User: An arginine on one of the target's helices meets both a glutamate and a tryptophan from my nanobody. The target is a bacterial AP endonuclease, a DNA repair enzyme.

Target: MVSYCMPRARIPLLVNVPYPSVRSNIERMMALEVGVEVFVSNNLIDEIDLDEAKRVGQELRGRAIPCTLHAPYMDLSPGGVDRKVVEISRDRLKRAIEIANLMEARGIVCHPGYDRWRFGGHEQLWLDNSVETWGQVLKEADKGLLVMVENIFEEEPATLLSLLGHFKDRLWYCFDSGHFNLFSKLPVEEWLVPLKDHLREFHLHDNHGRSDEHLPIGRGSFPFRELRQFLQRLPDIVCVAEIANEEMVIDAIKSARAYLT

Starting nanobody: QVQLQESGGGLVQAGGSLRLSCAASGNISSDSIMGWYRQAPGKEREFVASIEYDGDTYYADSVKGRFTISRDNAKNTVYLQMNSLKPEDTAVYYCAVHQPRGRISWDYDTYWGQGTQVTVSS

Predicted structure:
């Protein structure tokens, strides 16, 4: 054999795009050979025309463009203590899931609403409230839709693992490398090994450990080399190159594609 | 592994018709999407039409009402009937099969044919 192509995990690469920009970027996504994670923001969720969302999903599907959603998260507290805030949070999550169903998305990424400033020392309270929320919210998901929670502020995997354990085979995990780099107290392997059977998506971006810069892979301090070995052994996952602005899209895609190849 | 062979291209006058065929060999999933894309010189490849295994169809706005896609699942063949052809339809037409990867039907591997030339003279 003149050369061997080293096998690479054939991991689909997606980019995050705000809902209103999806249709106008379909041809660009095809040209760049990327899918889309559609961001449904708090400002837009009540204004999204459901018939239009279904048509956008059909356009993506007809072109075989992979699609996931990202749920609204600002001001929401799915595991919170204030009953009205929790009711609003549940309503927002259910509507985001309804949109994901109509778009026939692969999955939807949600924030869990945990942070140690509010819930440190009260983890069981957060967990009990979250179990009630996700128990209701998951009923709205069509069969096969991957509903995922993403690490945001967690310092260790135990918090999300406890929640995921209540919903085996119904609630899944998205690993965010930038949030990990800011908040984890553990090395990446010790973080990911307990969660490996729940993993279905990765948000890939970098920073220097001080702020959520959303840099392309390799431009900060996250240990991407260590993550790569783990990624190569996982089936049925997707990666989202998370970008802060449109001017960095090409760099982010190139860096992610080089990393995943 | 899927292999694709297009046929039916050629030269036609504006207003005329052509019928493209694409036969796929190999194992074709019942969740596959078969379709046609085209590329004019100096332009990027663009979507024309696609059809799901169960018959749902999708068309680019530029061809709606003039082109009809159909599929024979027993022969693993997709057809594109192109009517009312315009010089702007001149391109190499590529057949594609989008096969689901893994457990998620929206996660596709795409296989391409070699292309067939369609030329529409004014």
């Amino acid at each position: 054999m003149v050369s061997y192509c080293m096998p690479r995990a054939r991991i689909p690469l997606l980019v995050n795009v705000p809902y209103p920009s999806v249709r106008s970027n379909i041809e660009r996504m095809m040209a760049l050979e990327v899918g889309v994670e559609v961001f449904v923001s708090n400002n837009l969720i009540d204004e999204i025309d459901l018939d239009e969302a279904k048509r956008v999903g059909q356009e993506l599907r007809g072109r075989a463009i992979p699609c996931t959603l990202h749920a609204p998260y600002m001001d929401l507290s799915p595991g919170g203590v204030d009953r009205k805030v929790v009711e609003i949070s549940r309503d927002r999550l259910k509507r985001a899931i309804e949109i994901a169903n109509l778009m026939e998305a692969r999955g939807i990424v949600c924030h869990p609403g945990y942070d140690r400033w509010r819930f440190g020392g009260h983890e069981q309270l957060w967990l009990d409230n979250s179990v009630e929320t996700w128990g209701q919210v998951l009923k709205e998901a069509d069969k096969g839709l991957l509903v995922m929670v993403e690490n945001i502020f967690e310092e260790e995997p135990a918090t999300l693992l406890s929640l995921l354990g209540h919903f085996k085979d119904r609630l899944w995990y998205c690993f965010d490398s930038g949030h990990f780099n800011l908040f984890s107290k553990l090395p990446v392997e010790e973080w990911l090994v307990p969660l490996k059977d729940h993993l279905r998506e990765f948000h890939l971006h970098d920073n220097h450990g001080r702020s959520d810069e959303h840099l392309p892979i390799g431009r900060g301090s996250f240990p991407f080399r260590e993550l790569r070995q783990f990624l190569q052994r996982l089936p049925d996952i997707v990666c989202v190159a998370e970008i802060a602005n449109e001017e960095m899209v090409i760099d982010a895609i190139k860096s992610a594609r080089a990393y995943l190849t | 592994q899927v292999q694709l062979q297009e046929s039916g291209g050629g030269l036609v006058q504006a207003g005329g018709s052509l019928r493209l065929s694409c036969a796929a060999s190999g194992n074709i999933s019942s969740d596959s999407i078969m379709g046609w894309y085209r590329q004019a010189p100096g332009k990027e490849r663009e979507f024309v039409a696609s059809i799901e295994y169960d018959g749902d169809t999708y068309y680019a706005d530029s061809v709606k009402g003039r082109f009809t896609i159909s599929r024979d699942n027993a022969k693993n063949t997709v057809y594109l009937q192109m009517n009312s052809l315009k010089p702007e339809d001149t391109a190499v037409y590529y057949c594609a099969v989008h096969q689901p990867r893994g457990r998620i039907s929206w996660d596709y591997d795409t296989y391409w044919g070699q292309g067939t030339q369609v030329t529409v003279s004014s």

Advisor: That is the target's Arg61, numbering each chain sequentially rather than by an antibody scheme. All structures and effects of changes here are computed, not measured. Each nanobody mutant is compared with the reference, the best design so far.

User: Does E52L reduce binding?

Advisor: Yes, it is predicted to. Glu52 in CDR2 forms a salt bridge with the target's Arg61. Leucine still lies against that arginine but cannot pair with its charge, which probably explains the loss.

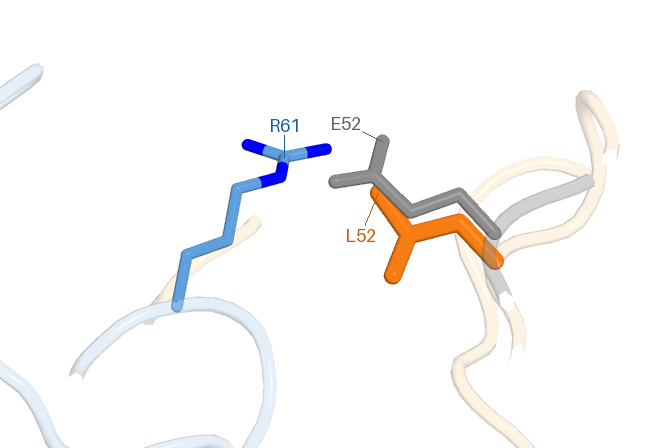
E52L beside the target's Arg61, with the old side chain gray, the new one orange and target residues blue. Dashes in these pictures mark polar contacts in a single prediction; a bond that most other predictions lack is treated as absent in the text.

User: After I33T with R103K, does the binder attach better?

Advisor: No, far less well in the prediction. Ile33 in CDR1 rests on the target's Arg61, and Arg103 in CDR3 pairs with the target's Asp236. The mutant has no reliable placement, so neither change can be singled out.

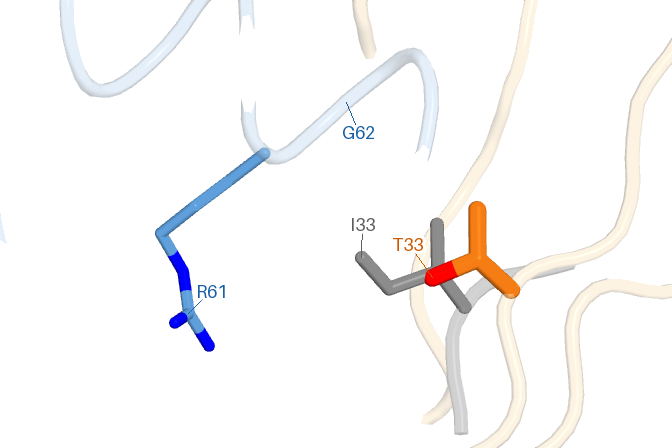
I33T with the target's Arg61 and Gly62.

User: Does R103E improve binding, or is it a liability?

Advisor: Neither; it is modelled as about neutral. The binder shifts, and glutamate finds no lasting partner. The lost salt bridge to the target's Asp236 therefore seems dispensable.

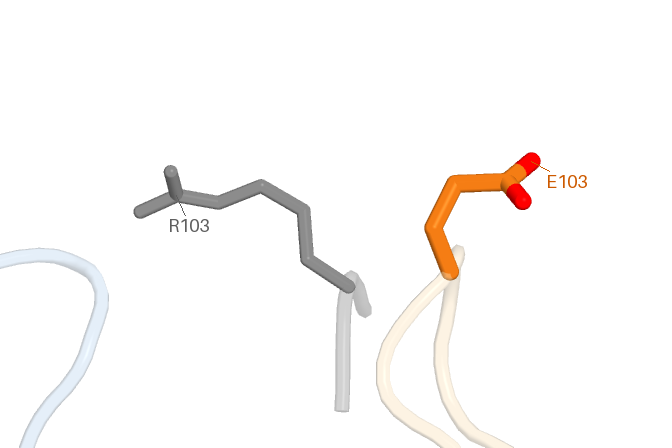
R103E, with the old binder laid onto the new pose and no target residue close enough to draw.

User: Tag E52F with Q99R: better, worse or tie.

Advisor: Much worse, by prediction. Phe52 lies against the target's Arg61 and Gly62 without a salt bridge, and the binder's Asp56 picking up that arginine does not rescue it. CDR3 position 99 has no stable contact before or after. I suspect Phe52, but it isn't isolated.

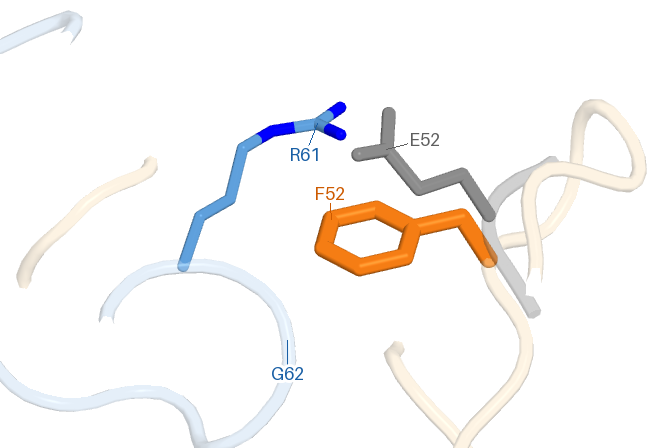
E52F with the target's Arg61 and Gly62.

User: I'm worried R103W might wreck binding. Should I be?

Advisor: Yes, binding is predicted to worsen. Tryptophan drops the bridge to the target's Asp236 and gains no partner, though the binder's Tyr108 now hydrogen-bonds to the target's Arg61. Glutamate loses that bridge harmlessly, so the bulky ring may be the problem.

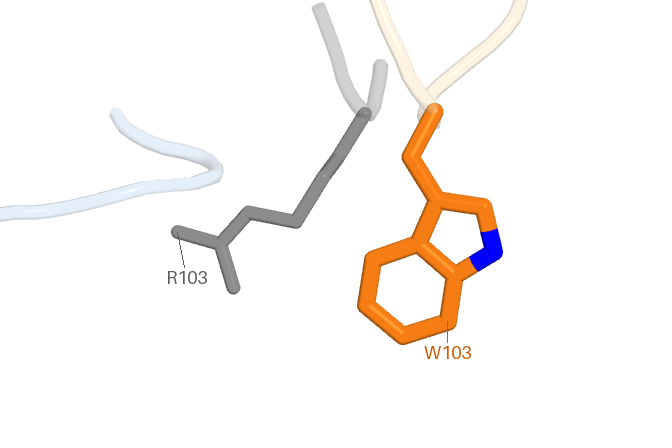
R103W, with the old binder laid onto the new pose and no target residue within drawing range.

User: Does G102L with R103F reduce binding?

Advisor: Yes, the predicted drop is large. The binder moves, Phe103 only grazes the target's Asp236, and Leu102, like the glycine, holds nothing. Lost glycine flexibility or another ring at 103 could be responsible.

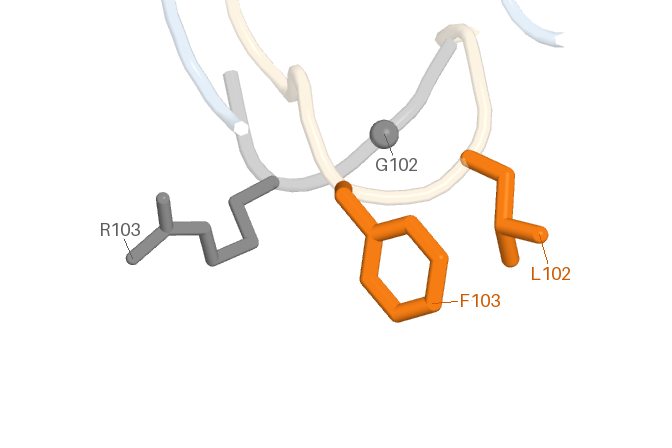
G102L and R103F, with the old binder laid onto the new pose and no target residue near enough to show.

User: Does the binder attach better after E52Y?

Advisor: No, it is expected to attach far less well, and no dependable pose emerges. Like leucine and phenylalanine, tyrosine lacks the charge to pair with the target's Arg61.

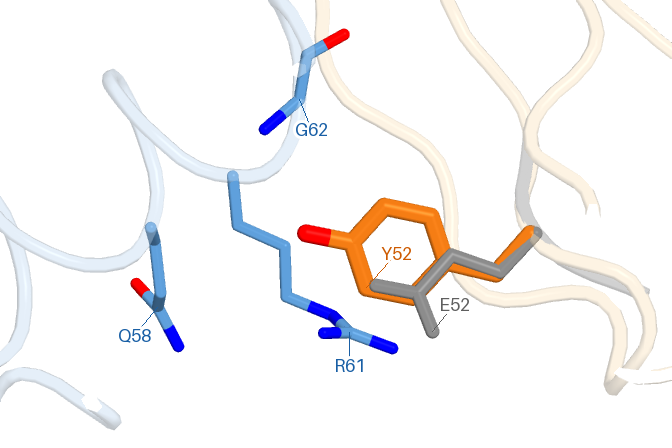
E52Y laid onto the earlier design's pose, with the target's Gln58, Arg61 and Gly62.

User: Is D107A an improvement or a liability?

Advisor: It improves predicted binding and becomes the reference. This CDR3 position sits against the target's Pro12 before and after. A small nonpolar side chain plausibly suits the proline ring better than a carboxylate, which is costly to shield from water.

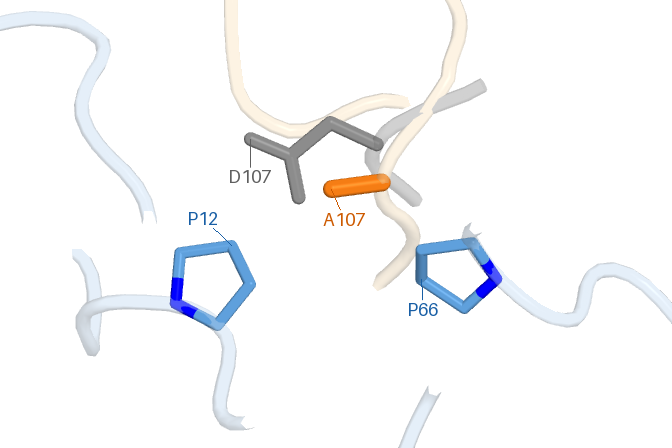
D107A with the target's Pro12 and Pro66.

User: Tag R101S with I104Y: better, worse or tie.

Advisor: Better, as modelled, and both carry forward. Ile104 only brushes the target's Arg106 and Asp236, whereas tyrosine spreads across the target's Ala9, Arg10, Ile11, Pro12, Asp236 and Ile237. Ser101 gives up arginine's packing and backbone hydrogen bond with the target's Arg10, but also removes a like-charge pairing.

In the shifted pose, the binder's Ser105 hydrogen-bonds to the target's Asp236, and its Arg103 to the backbone of the target's Gln232. The broad ring looks like the main contributor, though the changes come together.

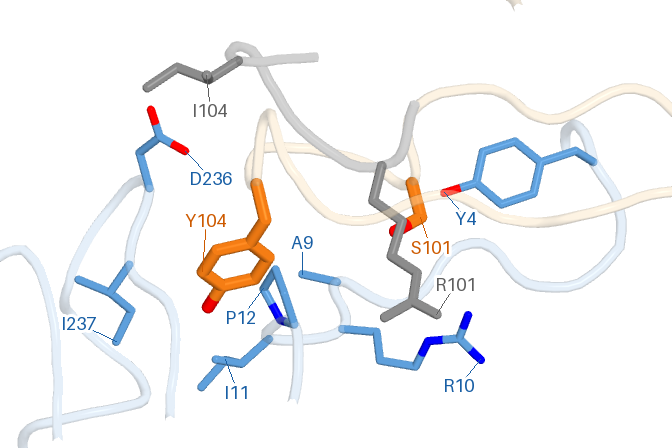
I104Y and R101S, with the old binder laid onto the new pose, near the target's Ala9 to Pro12, Asp236 and Ile237.

User: Should I worry about A107I with Y111W?

Advisor: Yes, predicted binding falls sharply. Ile107 still meets the target's Pro12, and CDR3 position 111 has no lasting contact either way. The binder shifts, and its Arg103 loses the bond to the target's Gln232. Isoleucine may be too large here, but Trp111 could also contribute.

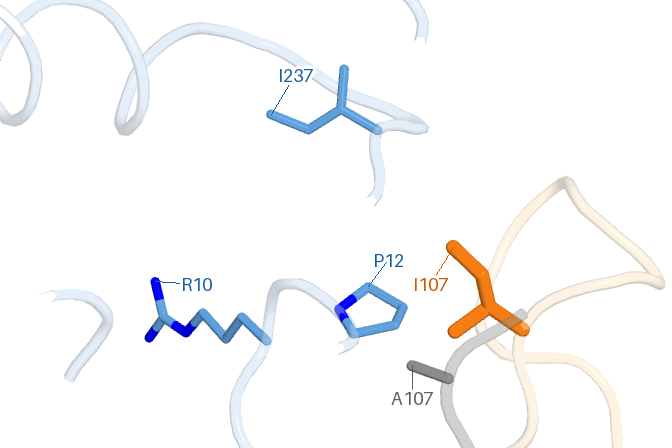
A107I with the target's Arg10, Pro12 and Ile237.

User: Does R103F with Y104V reduce binding?

Advisor: Yes, greatly, in the prediction. Phenylalanine cannot make arginine's hydrogen bonds to the backbone of the target's Gln232 and Leu234. Of the tyrosine's patch, valine reaches only the target's Asp236, and the binder's Ser105 loses its bonds to that residue. Either change could be costly.

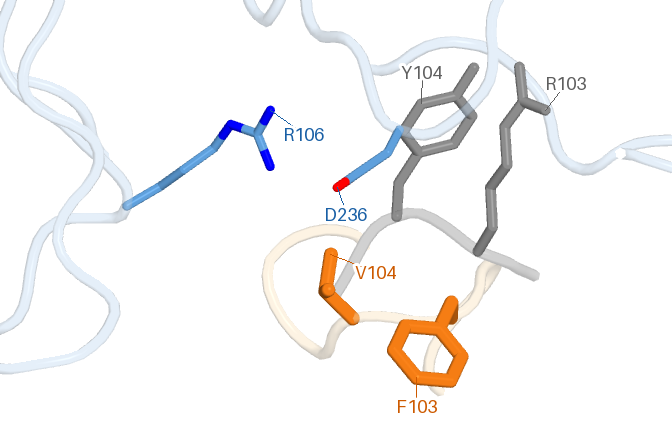
R103F and Y104V, with the old binder laid onto the new pose, beside the target's Arg106 and Asp236.

User: After S101N with W106Q, does it attach better?

Advisor: No, the prediction is about as before. Asn101 settles against the target's Ala9, which serine only skims. Trp106 in CDR3 touches the target's Pro66, Ala105 and Arg106; glutamine trades Ala105 for the target's Pro12 and Val238. The large ring seems optional, unless the changes offset each other.

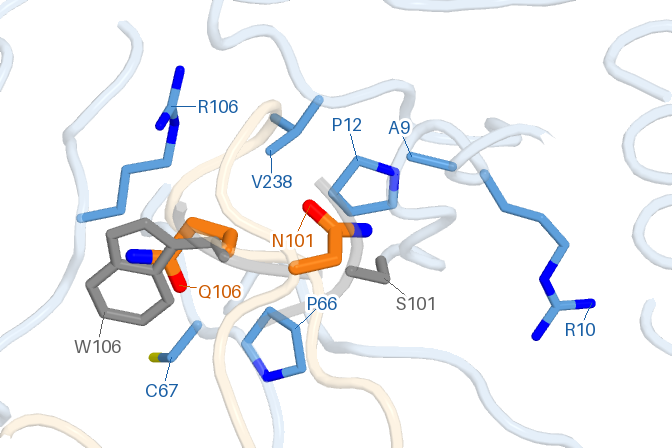
S101N and W106Q with the target's Ala9, Pro12, Pro66, Arg106 and Val238.

User: Does I33L help, or is it a liability?

Advisor: Neither; predicted binding holds, so the reference stays. Ile33 now rests on the target's Ala64. The similarly nonpolar leucine keeps that contact and adds the target's Gly62, without clear benefit.

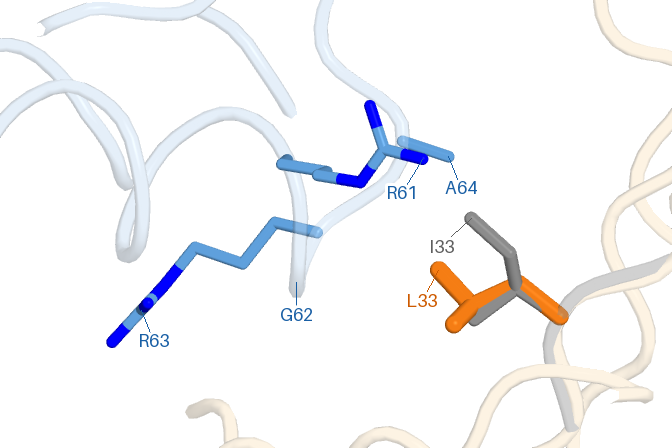
I33L with the target's Arg61, Gly62, Arg63 and Ala64.

User: Tag S50F with R103K: better, worse or tie.

Advisor: Far worse, as computed, with no trustworthy pose. Ser50 in CDR2 hydrogen-bonds to the backbone of the target's Gly62, which a phenyl ring cannot do. Lysine keeps arginine's charge but offers a smaller hydrogen-bonding head to the target's Gln232 and Leu234. Their effects can't be separated.

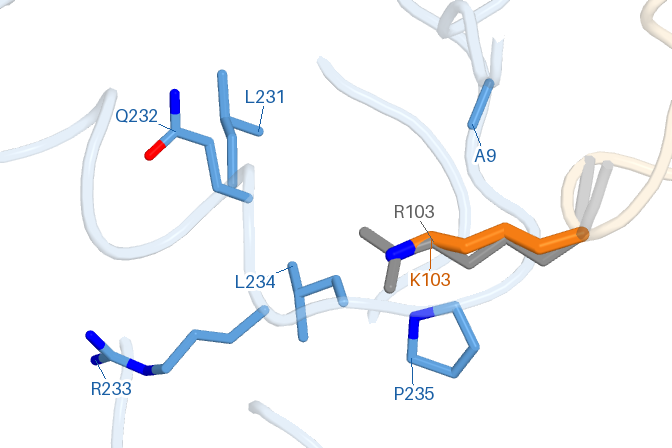
R103K with the target's Gln232, Leu234 and Pro235.

User: Might R103S with Y108I wreck binding?

Advisor: It is predicted to weaken it. Ser103 loses the backbone bonds to the target's Gln232 and Leu234 and merely skims the target's Asp236. In CDR3, Ile108 hardly reaches the target's Ala64, where tyrosine packs, and the binder's Ile33 loses that alanine too. Both replacements may be too short.

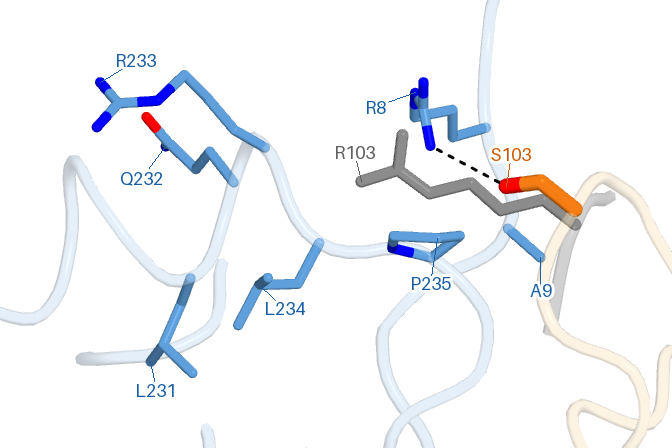
R103S with the target's Gln232, Leu234 and Pro235.

User: Does Y58P reduce binding?

Advisor: Yes, the modelled loss is large. Tyr58 in CDR2 covers the target's Gln58, Arg61 and Gly62. Proline only grazes that helix, and the binder's framework Phe47 loses the target's Gly62. Lost ring surface probably matters, and proline may also distort the strand.

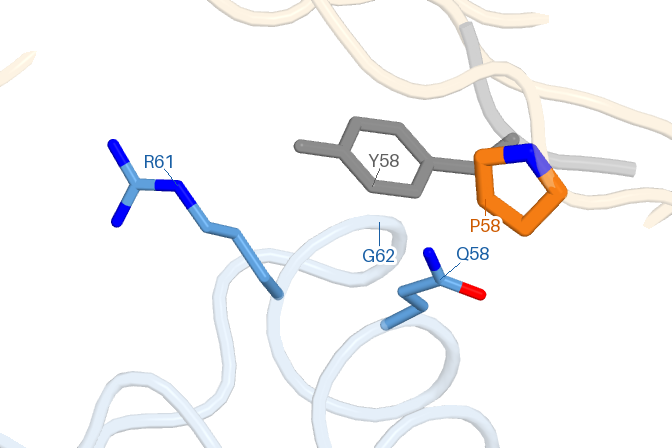
Y58P with the target's Gln58, Arg61 and Gly62.

User: After I33L with S101R, does the binder attach better?

Advisor: Yes, it is predicted to, and both changes are kept. Leu33 again adds the target's Gly62 to its Ala64 contact. Arg101 packs against the target's Arg10 despite their like charges, and the binder's Arg103 gains the target's Pro235. Since I33L alone ties, the gain probably comes from Arg101, perhaps helped by leucine. That also points to Tyr104, rather than Ser101, as the source of the earlier gain.

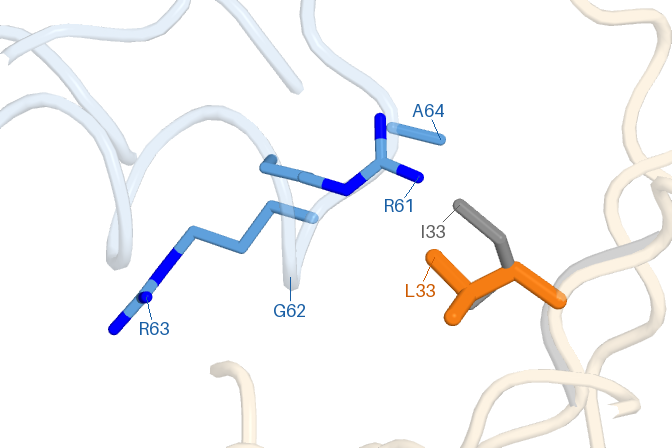
I33L beside the target's Arg61, Gly62, Arg63 and Ala64.

User: Which design is best overall, and what does this target want?

Advisor: That last mutant, which differs from the start by I33L, I104Y and D107A. Its interface is confidently modelled, and its predicted binding is far better.

Final nanobody: QVQLQESGGGLVQAGGSLRLSCAASGNISSDSLMGWYRQAPGKEREFVASIEYDGDTYYADSVKGRFTISRDNAKNTVYLQMNSLKPEDTAVYYCAVHQPRGRYSWAYDTYWGQGTQVTVSS

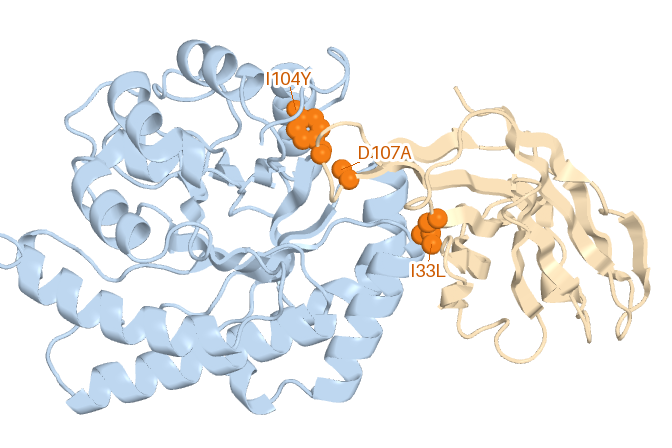
The final complex, with the target pale blue, the binder pale orange and side chains that differ from the start as orange spheres.

Along the target's helix, the predictions favor the binder's Glu52 for pairing with Arg61, and its Tyr58 for covering Gln58, Arg61 and Gly62. The binder's small Ser50 bonds to the helix backbone, while its Leu33 and Tyr108 supply nonpolar surface to the target's Ala64.

At the target's loops, they favor a broad aromatic at binder position 104, a small nonpolar residue at 107, and arginine at 101, at least alongside Leu33. Once Tyr104 is present, the binder's Arg103 and Ser105 provide hydrogen bonds worth keeping. Binder position 106 appears more tolerant.

The predictions argue against uncharged replacements at binder position 52, proline at 58 and aromatics at 103. Bulk at 50 or 107 and a smaller side chain at 104 or 108 also look risky, though those appear only in paired changes.